# Shaping a minibinder against bile acid 7-alpha dehydratase

The target is bacterial bile acid 7-alpha dehydratase.

Target sequence: MDDIEQIKQLKARYFRFMDTRDWESYRTVFTEDVLFDVRGGAEATRPGTVYDEPALTGRDAAVELISKSMLGMVSAHQGFLPEIEILSSDEARGTWAMTDVLRAVADAPFRTMRGYGHYHETYRRVGGEWKIATLRLTRLLVDVE

Starting binder sequence: MTPEEDAEQLARDLALAEELRAYIAKLERQGLGNPSPFGFWGIAATYLAQVEREIAEIRRRLQ

Predicted complex (target, then binder):
């Protein structure tokens, strides 16, 4: 399997493990020192609201943030049409169009959030396997109902 | 939209905004102000901003 196909399958696992709440498997998609930056999602989703939080560093911190965010929700995250560039035998980068749908299963004054944007990522080969080394989410559009 | 339809939507939006503010305040009092933009607090805050923009737009049309 070539490197581009391996990276596509890596990103497919990222989505599947997150959306099925398989957090043990989910952590395996990241490098130990991953830079995890979803702050752009916050700014795009809440115009005029600023979270002055630094980007997260570290696999454990990234998994904790996402797992806590998904409590009480059903989710579907999907990526499309990646632009992937292999930079060397152990480095790559990629940009993915993406959508997500989060639906509250607990009582809340909303039912569904739909987001549209991009993942901007770098990948590093570790122990013969491609891993996500940096992940930055940007939003084009968010609808809540 | 007719002015009557705008007034009905405005009433719904004002009620929803108050409900969202109360919900957000409740989460914060319970220590559940999730810093993630994707949790219940973050999504409710996003929704409130969306509703407040719509309110402002409707009010401009009804002036």
């Amino acid at each position: 399997m070539d490197d581009i196909e391996q990276i596509k399958q890596l990103k497919a696992r990222y989505f599947r493990f997150m959306d099925t709440r398989d957090w043990e498997s989910y952590r395996t998609v990241f490098t130990e020192d991953v830079l995890f930056d979803v702050r752009g999602g916050a700014e795009a989703t809440r115009p005029g609201t600023v979270y002055d939080e630094p980007a997260l560093t570290g696999r454990d911190a990234a998994v904790e943030l996402i797992s806590k965010s998904m409590l009480g929700m059903v989710s579907a995250h999907q990526g499309f049409l990646p632009e992937i560039e292999i930079l060397s035998s152990d480095e790559a980068r990629g940009t993915w169009a993406m959508t997500d749908v989060l639906r509250a299963v607990a009582d809340a004054p909303f039912r569904t959030m739909r987001g549209y944007g991009h993942y901007h990522e770098t990948y590093r080969r570790v122990g013969g396997e491609w891993k996500i080394a940096t992940l930055r989410l940007t939003r084009l559009l968010v609808d809540v109902e | 939209m007719t002015p009557e339809e705008d007034a009905e939507q405005l009433a719904r939006d004002l009620a929803l905004a108050e409900e969202l503010r109360a919900y957000i305040a409740k989460l914060e009092r319970q220590g559940l102000g999730n810093p993630s933009p994707f949790g219940f607090w973050g999504i409710a805050a996003t929704y409130l901003a969306q509703v407040e923009r719509e309110i402002a737009e409707i009010r401009r049309r009804l002036q």

All structures and binding outcomes here come from computational prediction, and none has been measured in an experiment.

## The two helices

Q: In step 1, what does p.Leu16Phe do in the binder's first helix?

A: It is expected to reduce affinity sharply. Leu16 only grazes target Pro109, yet with Phe the binder has no reliable placement on the target. The ring may disturb packing within the binder, but the contacts cannot show this. The starting design remains the parent, the best design so far, on which the next step builds.

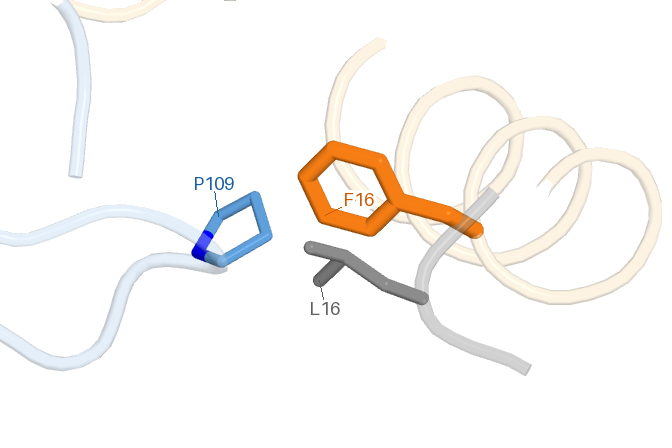
Binder p.Leu16Phe beside target Pro109, with the old side chain gray, the new one orange and target residues blue. Here and below, any dashes link polar atoms that lie close in one sampled model; a bond that most other predictions lack is treated as absent in the text.

Q: Step 2 makes p.Ala45Leu in the second helix. How does it fare?

A: Predicted binding is improved, and Leu45 is carried forward. Both Ala and Leu rest against target Arg46, but the longer side chain plausibly covers more of that arginine's hydrocarbon stem. Binder Pro37 also gains contact with target Gly41.

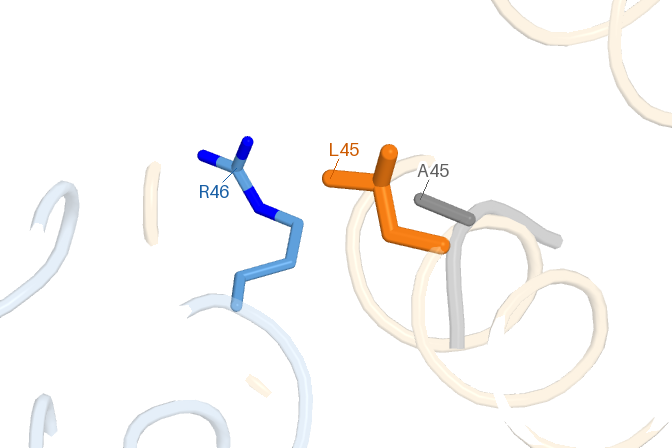
Binder p.Ala45Leu beside target Arg46.

Q: What follows from p.Phe40Tyr, at the start of the second helix, in step 3?

A: The substitution is computed to be favorable and joins the parent. Phe40 sits against target Gly72, Met73, Ala104, Ala108 and Phe110. Tyr keeps that packing, extends it to target Ala106 and hydrogen bonds to the target backbone at Gly72, Val105 and Ala106. Tyrosine seems to suit a nonpolar pocket rimmed by polar backbone groups.

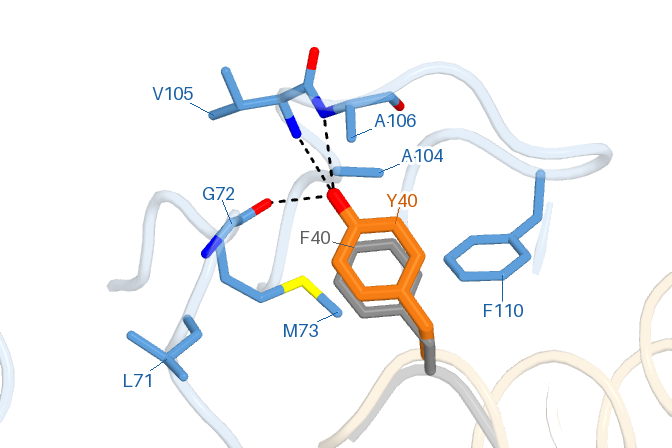
Binder p.Phe40Tyr among target Gly72, Met73, Ala104, Val105, Ala106 and Phe110.

## The connecting loop and its neighbors

Q: Step 4 pairs a loop substitution with a helix substitution, p.Phe38His + p.Tyr40Leu. What is the result?

A: The variant scores below the parent and is set aside. His38 keeps much of the packing of Phe38, trades target Met113 for Met70 and hydrogen bonds to target Asp100. Leu40 touches only target Met73, Ala104 and Phe110, without the tyrosine's hydrogen bonds. Either substitution could account for the decline.

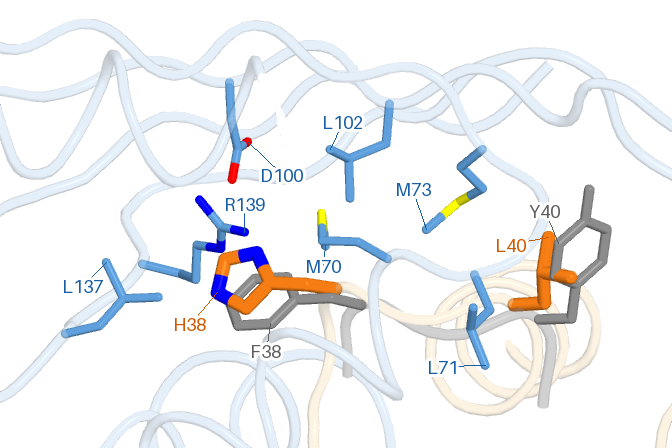
Binder p.Phe38His + p.Tyr40Leu with target Met70, Met73, Asp100, Leu102 and Leu137.

Q: How does the loop respond to p.Asn34Gly in step 5?

A: Predicted binding is essentially unchanged, so the parent keeps Asn34. The asparagine only brushes target Lys68, and glycine makes no lasting contact. In this parent there appears to be little to lose here.

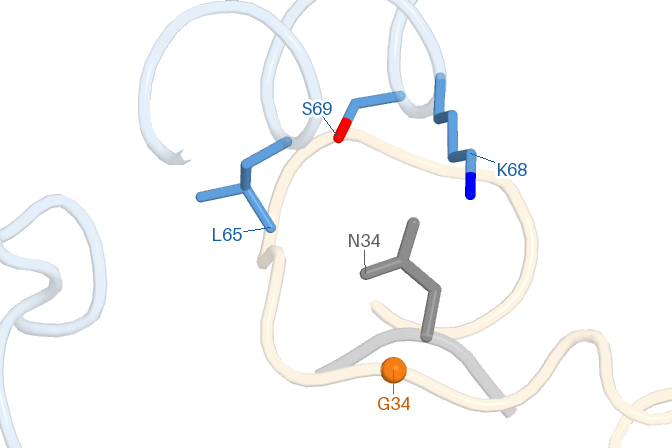
Binder p.Asn34Gly near target Leu65, Lys68 and Ser69.

## Along the helical faces

Q: Step 6 alters both helices with p.Lys26Met + p.Thr46Asp. What happens?

A: The pair is expected to enhance affinity, and both substitutions are kept. Position 26 has no stable target contact as Lys or Met. Thr46 lies against target Val144, whereas Asp46 forms a salt bridge with target Arg46, hydrogen bonds to target Thr45 and touches target Val142. The binder loop also shifts, gaining contacts with target Leu65 and Ser69 and losing some with target Val38, Gly41 and Ala42. Charge pairing is a plausible explanation, although neither substitution is tested alone.

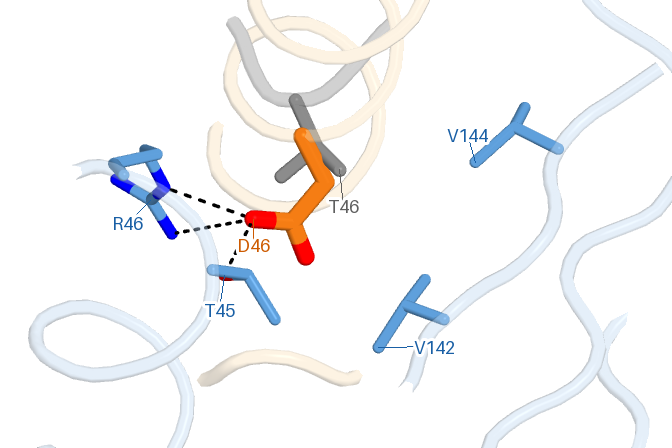
Binder p.Thr46Asp with target Thr45, Arg46, Val142 and Val144.

Q: What does step 7, p.Asp46Glu + p.Gln50Leu in the second helix, bring?

A: It is predicted to be strongly deleterious. Glu46 preserves the salt bridge and hydrogen bond but touches target Ala42 instead of Val142. Leu50 lies against target Thr45 and Val144, and its side chain cannot replace the glutamine's hydrogen bond to the latter's backbone. That loss or the longer acid may be responsible, and neither substitution is retained.

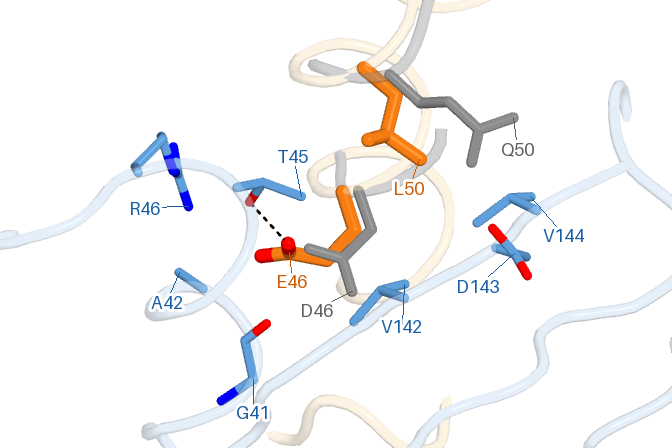
Binder p.Asp46Glu + p.Gln50Leu with target Ala42, Thr45, Arg46, Val142 and Val144.

Q: In the same helix, how does p.Trp41Ile + p.Ala49Asn compare in step 8?

A: It scores far below the parent and is dropped. Neither Trp41 nor Ile41 holds a steady contact with the target. Ala49 skims target Thr45 and Arg46, while Asn49 bonds to the backbone of the first and packs against the second. However, binder Asn34 and Pro35 lose their contacts around target Leu65 and Ser69. Trp41 might support the loop's shape, but the pair leaves this unresolved.

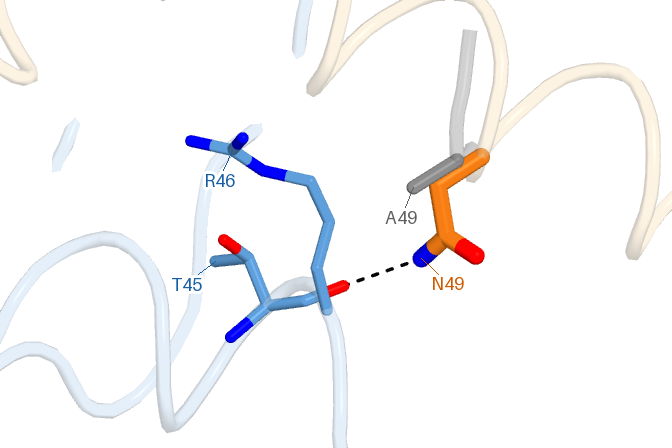
Binder p.Ala49Asn beside target Thr45 and Arg46.

Q: Step 9 makes p.Tyr40Asn alone. What is the effect?

A: Predicted binding is greatly reduced, and Tyr40 stays. Of the tyrosine's partners, Asn reaches only target Phe110, and the backbone hydrogen bonds disappear. A short polar side chain apparently can neither fill this pocket nor reach its rim.

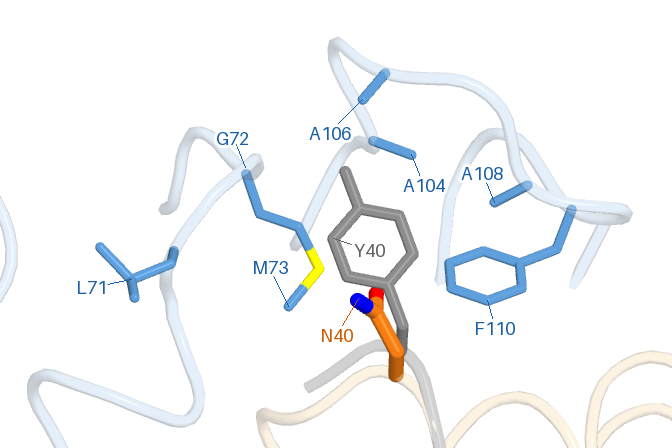
Binder p.Tyr40Asn among target Gly72, Met73, Ala104, Ala106, Ala108 and Phe110.

Q: What comes of step 10, p.Leu16Phe + p.Pro35Ala, in the first helix and loop?

A: The combination is computed to be highly unfavorable and is discarded. In the parent, Leu16 lightly meets target Pro109 and Pro35 rests on target Leu65. The variant yields no trustworthy bound arrangement. Since Phe16 alone has that effect in step 1, little can be learned about Ala35.

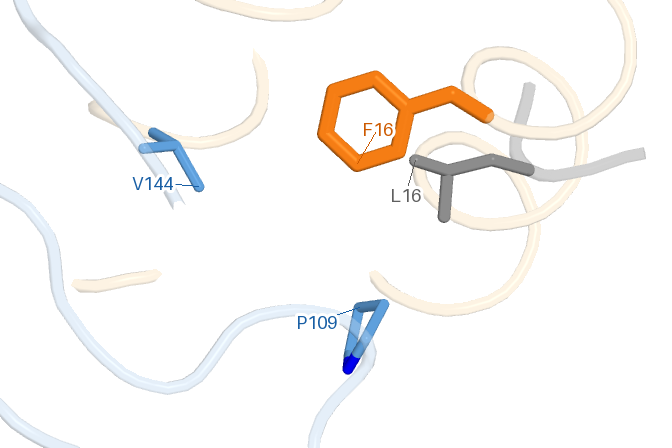
Binder p.Leu16Phe with target Pro109 and Val144.

Q: Step 11 places p.Ala44Gly + p.Gln50Met in the second helix. How does it do?

A: It is expected to reduce affinity substantially, so the parent stands. Position 44 has only marginal contact with target Phe110 either way. Met50 packs against target Thr45 and Val142, giving up the glutamine's backbone bond to target Val144. That bond is also lost in step 7, but glycine tends to loosen helices and could contribute here.

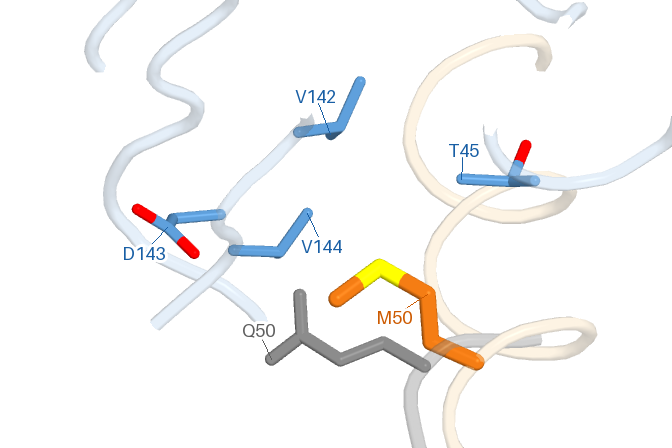
Binder p.Gln50Met with target Thr45, Val142, Asp143 and Val144.

## The loop pocket and flanking sites

Q: What is predicted for step 12, p.Leu20Tyr + p.Phe38Tyr, in the first helix and loop?

A: The pair scores far below the parent and is not kept. Leu20 normally rests on target Pro109, while Phe38 sits among target Ile66, Met70, His77, Leu102 and Leu137. With both tyrosines, the binder cannot be placed with confidence. Crowding at either site is possible, as is a poorly accommodated hydroxyl.

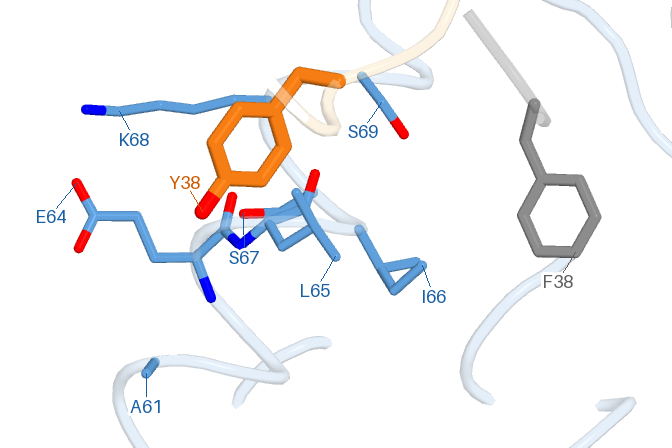
Binder p.Phe38Tyr, overlaid on the parent's pose, near target Leu65, Ile66 and Ser69.

Q: Step 13 tests p.Phe38His by itself. What does it show?

A: The substitution is predicted to be markedly deleterious, and Phe38 remains. His38 hydrogen bonds to target Asp100 and still touches target His77 and Leu102, but loses target Ile66, Met70 and Leu137. The new polar bond seems a poor exchange for hydrophobic packing, perhaps because burying histidine means stripping away its water.

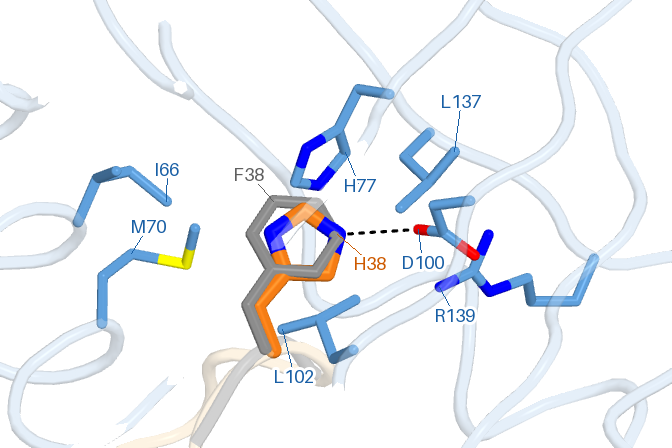
Binder p.Phe38His among target Ile66, Met70, His77, Asp100, Leu102 and Leu137.

Q: How does p.Leu45Gln, in the second helix, fare in step 14?

A: It is predicted to be about neutral, and the parent keeps Leu45. Both side chains lie against target Arg46. Together with step 2, this suggests that reaching farther than alanine matters more here than being wholly nonpolar.

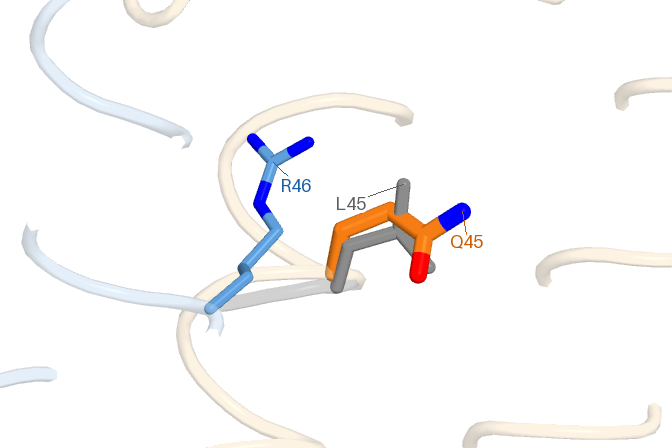
Binder p.Leu45Gln beside target Arg46.

Q: Step 15 combines p.Leu20Lys + p.Tyr40Phe, one in each helix. What results?

A: Predicted binding is severely reduced, and the pair is dropped. No dependable complex emerges. Phe40 lacks the hydroxyl that can bond to the target backbone, and Lys20 puts a charge where leucine meets target Pro109. Earlier designs dock with Phe40, which casts suspicion on Lys20 without isolating it.

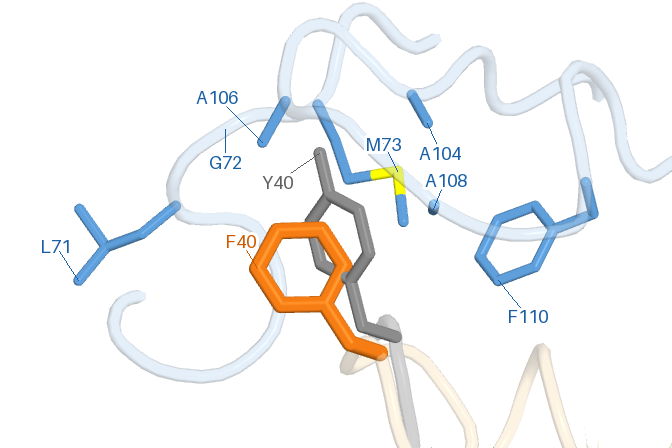
Binder p.Tyr40Phe, overlaid on the parent's pose, with target Gly72, Met73, Ala106 and Phe110.

Q: What does p.Gly39Gln, at the end of the loop, do in step 16?

A: It is computed to be very unfavorable, so Gly39 stays. Glycine makes only glancing contact with target Ser69 and Met73, yet with Gln the binder's placement becomes uncertain. There may be no room for a side chain, or the turn may need backbone angles that glycine adopts most easily.

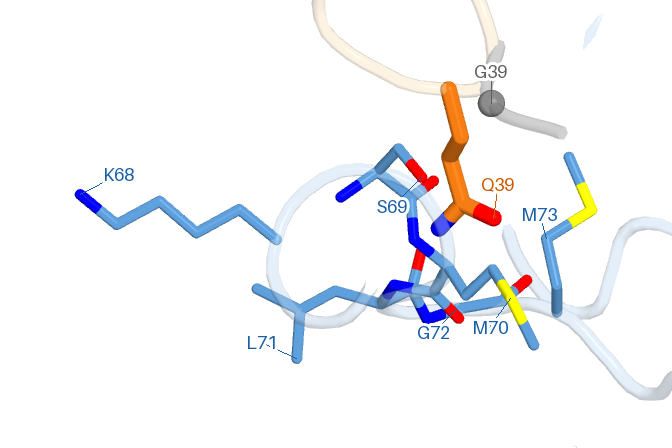
Binder p.Gly39Gln, overlaid on the parent's pose, beside target Lys68 through Met73.

Q: Step 17 changes the loop and second helix with p.Phe38His + p.Arg53Lys. How does it compare?

A: This variant scores far below the parent and is set aside. Within the phenylalanine's pocket, His38 retains only target Met70. Arg53 hydrogen bonds to the backbone of target Thr45, whereas Lys53 finds no lasting partner. Step 13 suggests that His38 could explain the drop alone, leaving the cost of Lys53 unknown.

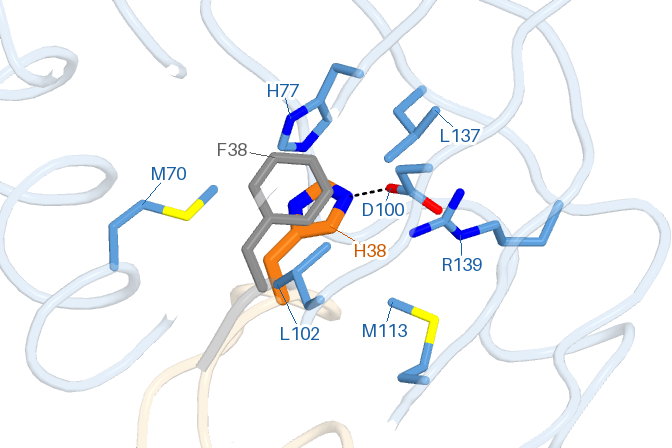
Binder p.Phe38His with target Met70, His77, Asp100, Leu102 and Leu137.

## The surface facing the target's C-terminal strand

Q: In step 18, what is the effect of p.Ile43Met in the second helix?

A: It is expected to reduce affinity greatly, and Ile43 is retained. Both residues pack against target Met73, Phe110 and Met113, but Met loses target Val144. Binder Asn34 also lets go of target Leu65 and Ser69. Branched isoleucine may fit this patch more snugly than flexible methionine, although both are hydrophobic.

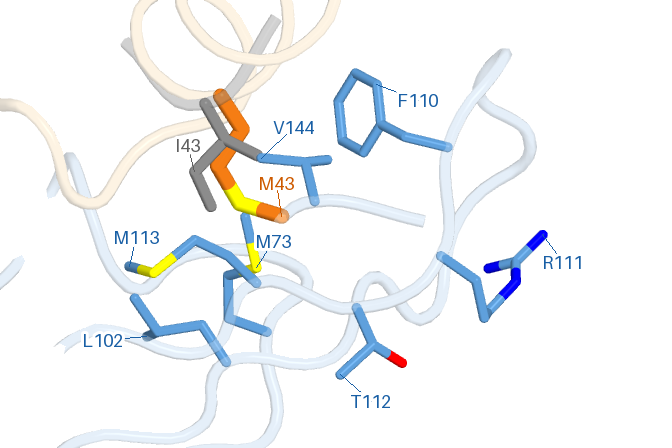
Binder p.Ile43Met among target Met73, Phe110, Met113 and Val144.

Q: Step 19 makes p.Tyr23Phe + p.Asp46Phe, one in each helix. What is the outcome?

A: The pair is predicted to be strongly deleterious and is not adopted. Phe23 keeps the tyrosine's contacts with target Ala108 and Pro109. Phe46 lies against target Val142 and Val144 but forfeits the polar bonds to target Thr45 and Arg46. Losing the acid is the likelier cause, though it is not isolated.

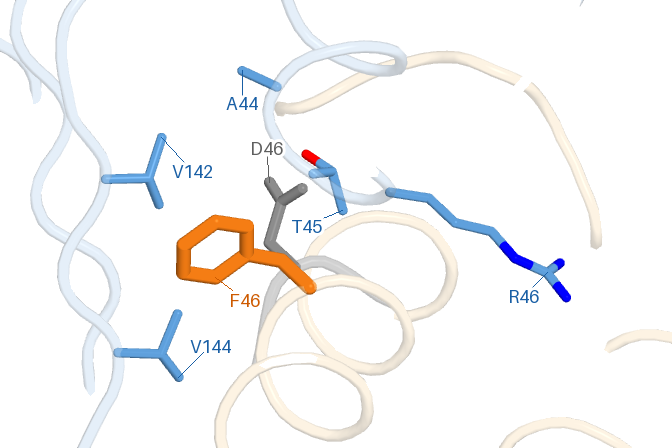
Binder p.Asp46Phe with target Thr45, Arg46, Val142 and Val144.

## The whole interface

The best design is the parent formed in step 6, carrying p.Lys26Met + p.Phe40Tyr + p.Ala45Leu + p.Thr46Asp. It scores far above the starting design, and its interface is predicted with confidence.

Final binder sequence: MTPEEDAEQLARDLALAEELRAYIAMLERQGLGNPSPFGYWGIALDYLAQVEREIAEIRRRLQ

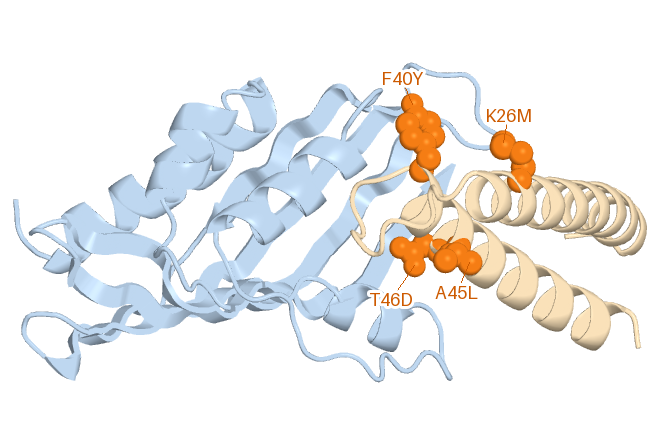
The final complex, with the target pale blue, the binder pale orange and side chains that differ from the start as orange spheres.

The predictions favor a closely fitted hydrophobic center. Binder position 38 prefers a nonpolar ring among target Ile66, Met70, Leu102 and Leu137, followed by glycine at 39. Position 40 does best with tyrosine, which packs against target Met73 and Phe110 while bonding to nearby backbone. Position 43 favors branched isoleucine reaching target Val144.

Around that center, the predictions favor a side chain longer than alanine at binder position 45. Paired substitutions suggest, less firmly, a short acid at 46 facing target Arg46, glutamine at 50 for the backbone of target Val144, and leucine at 20 against target Pro109.

They argue against phenylalanine at binder position 16, histidine at 38, glutamine at 39, a short polar residue at 40 and methionine at 43. On this target, a new hydrogen bond appears most useful when the packing around it is preserved.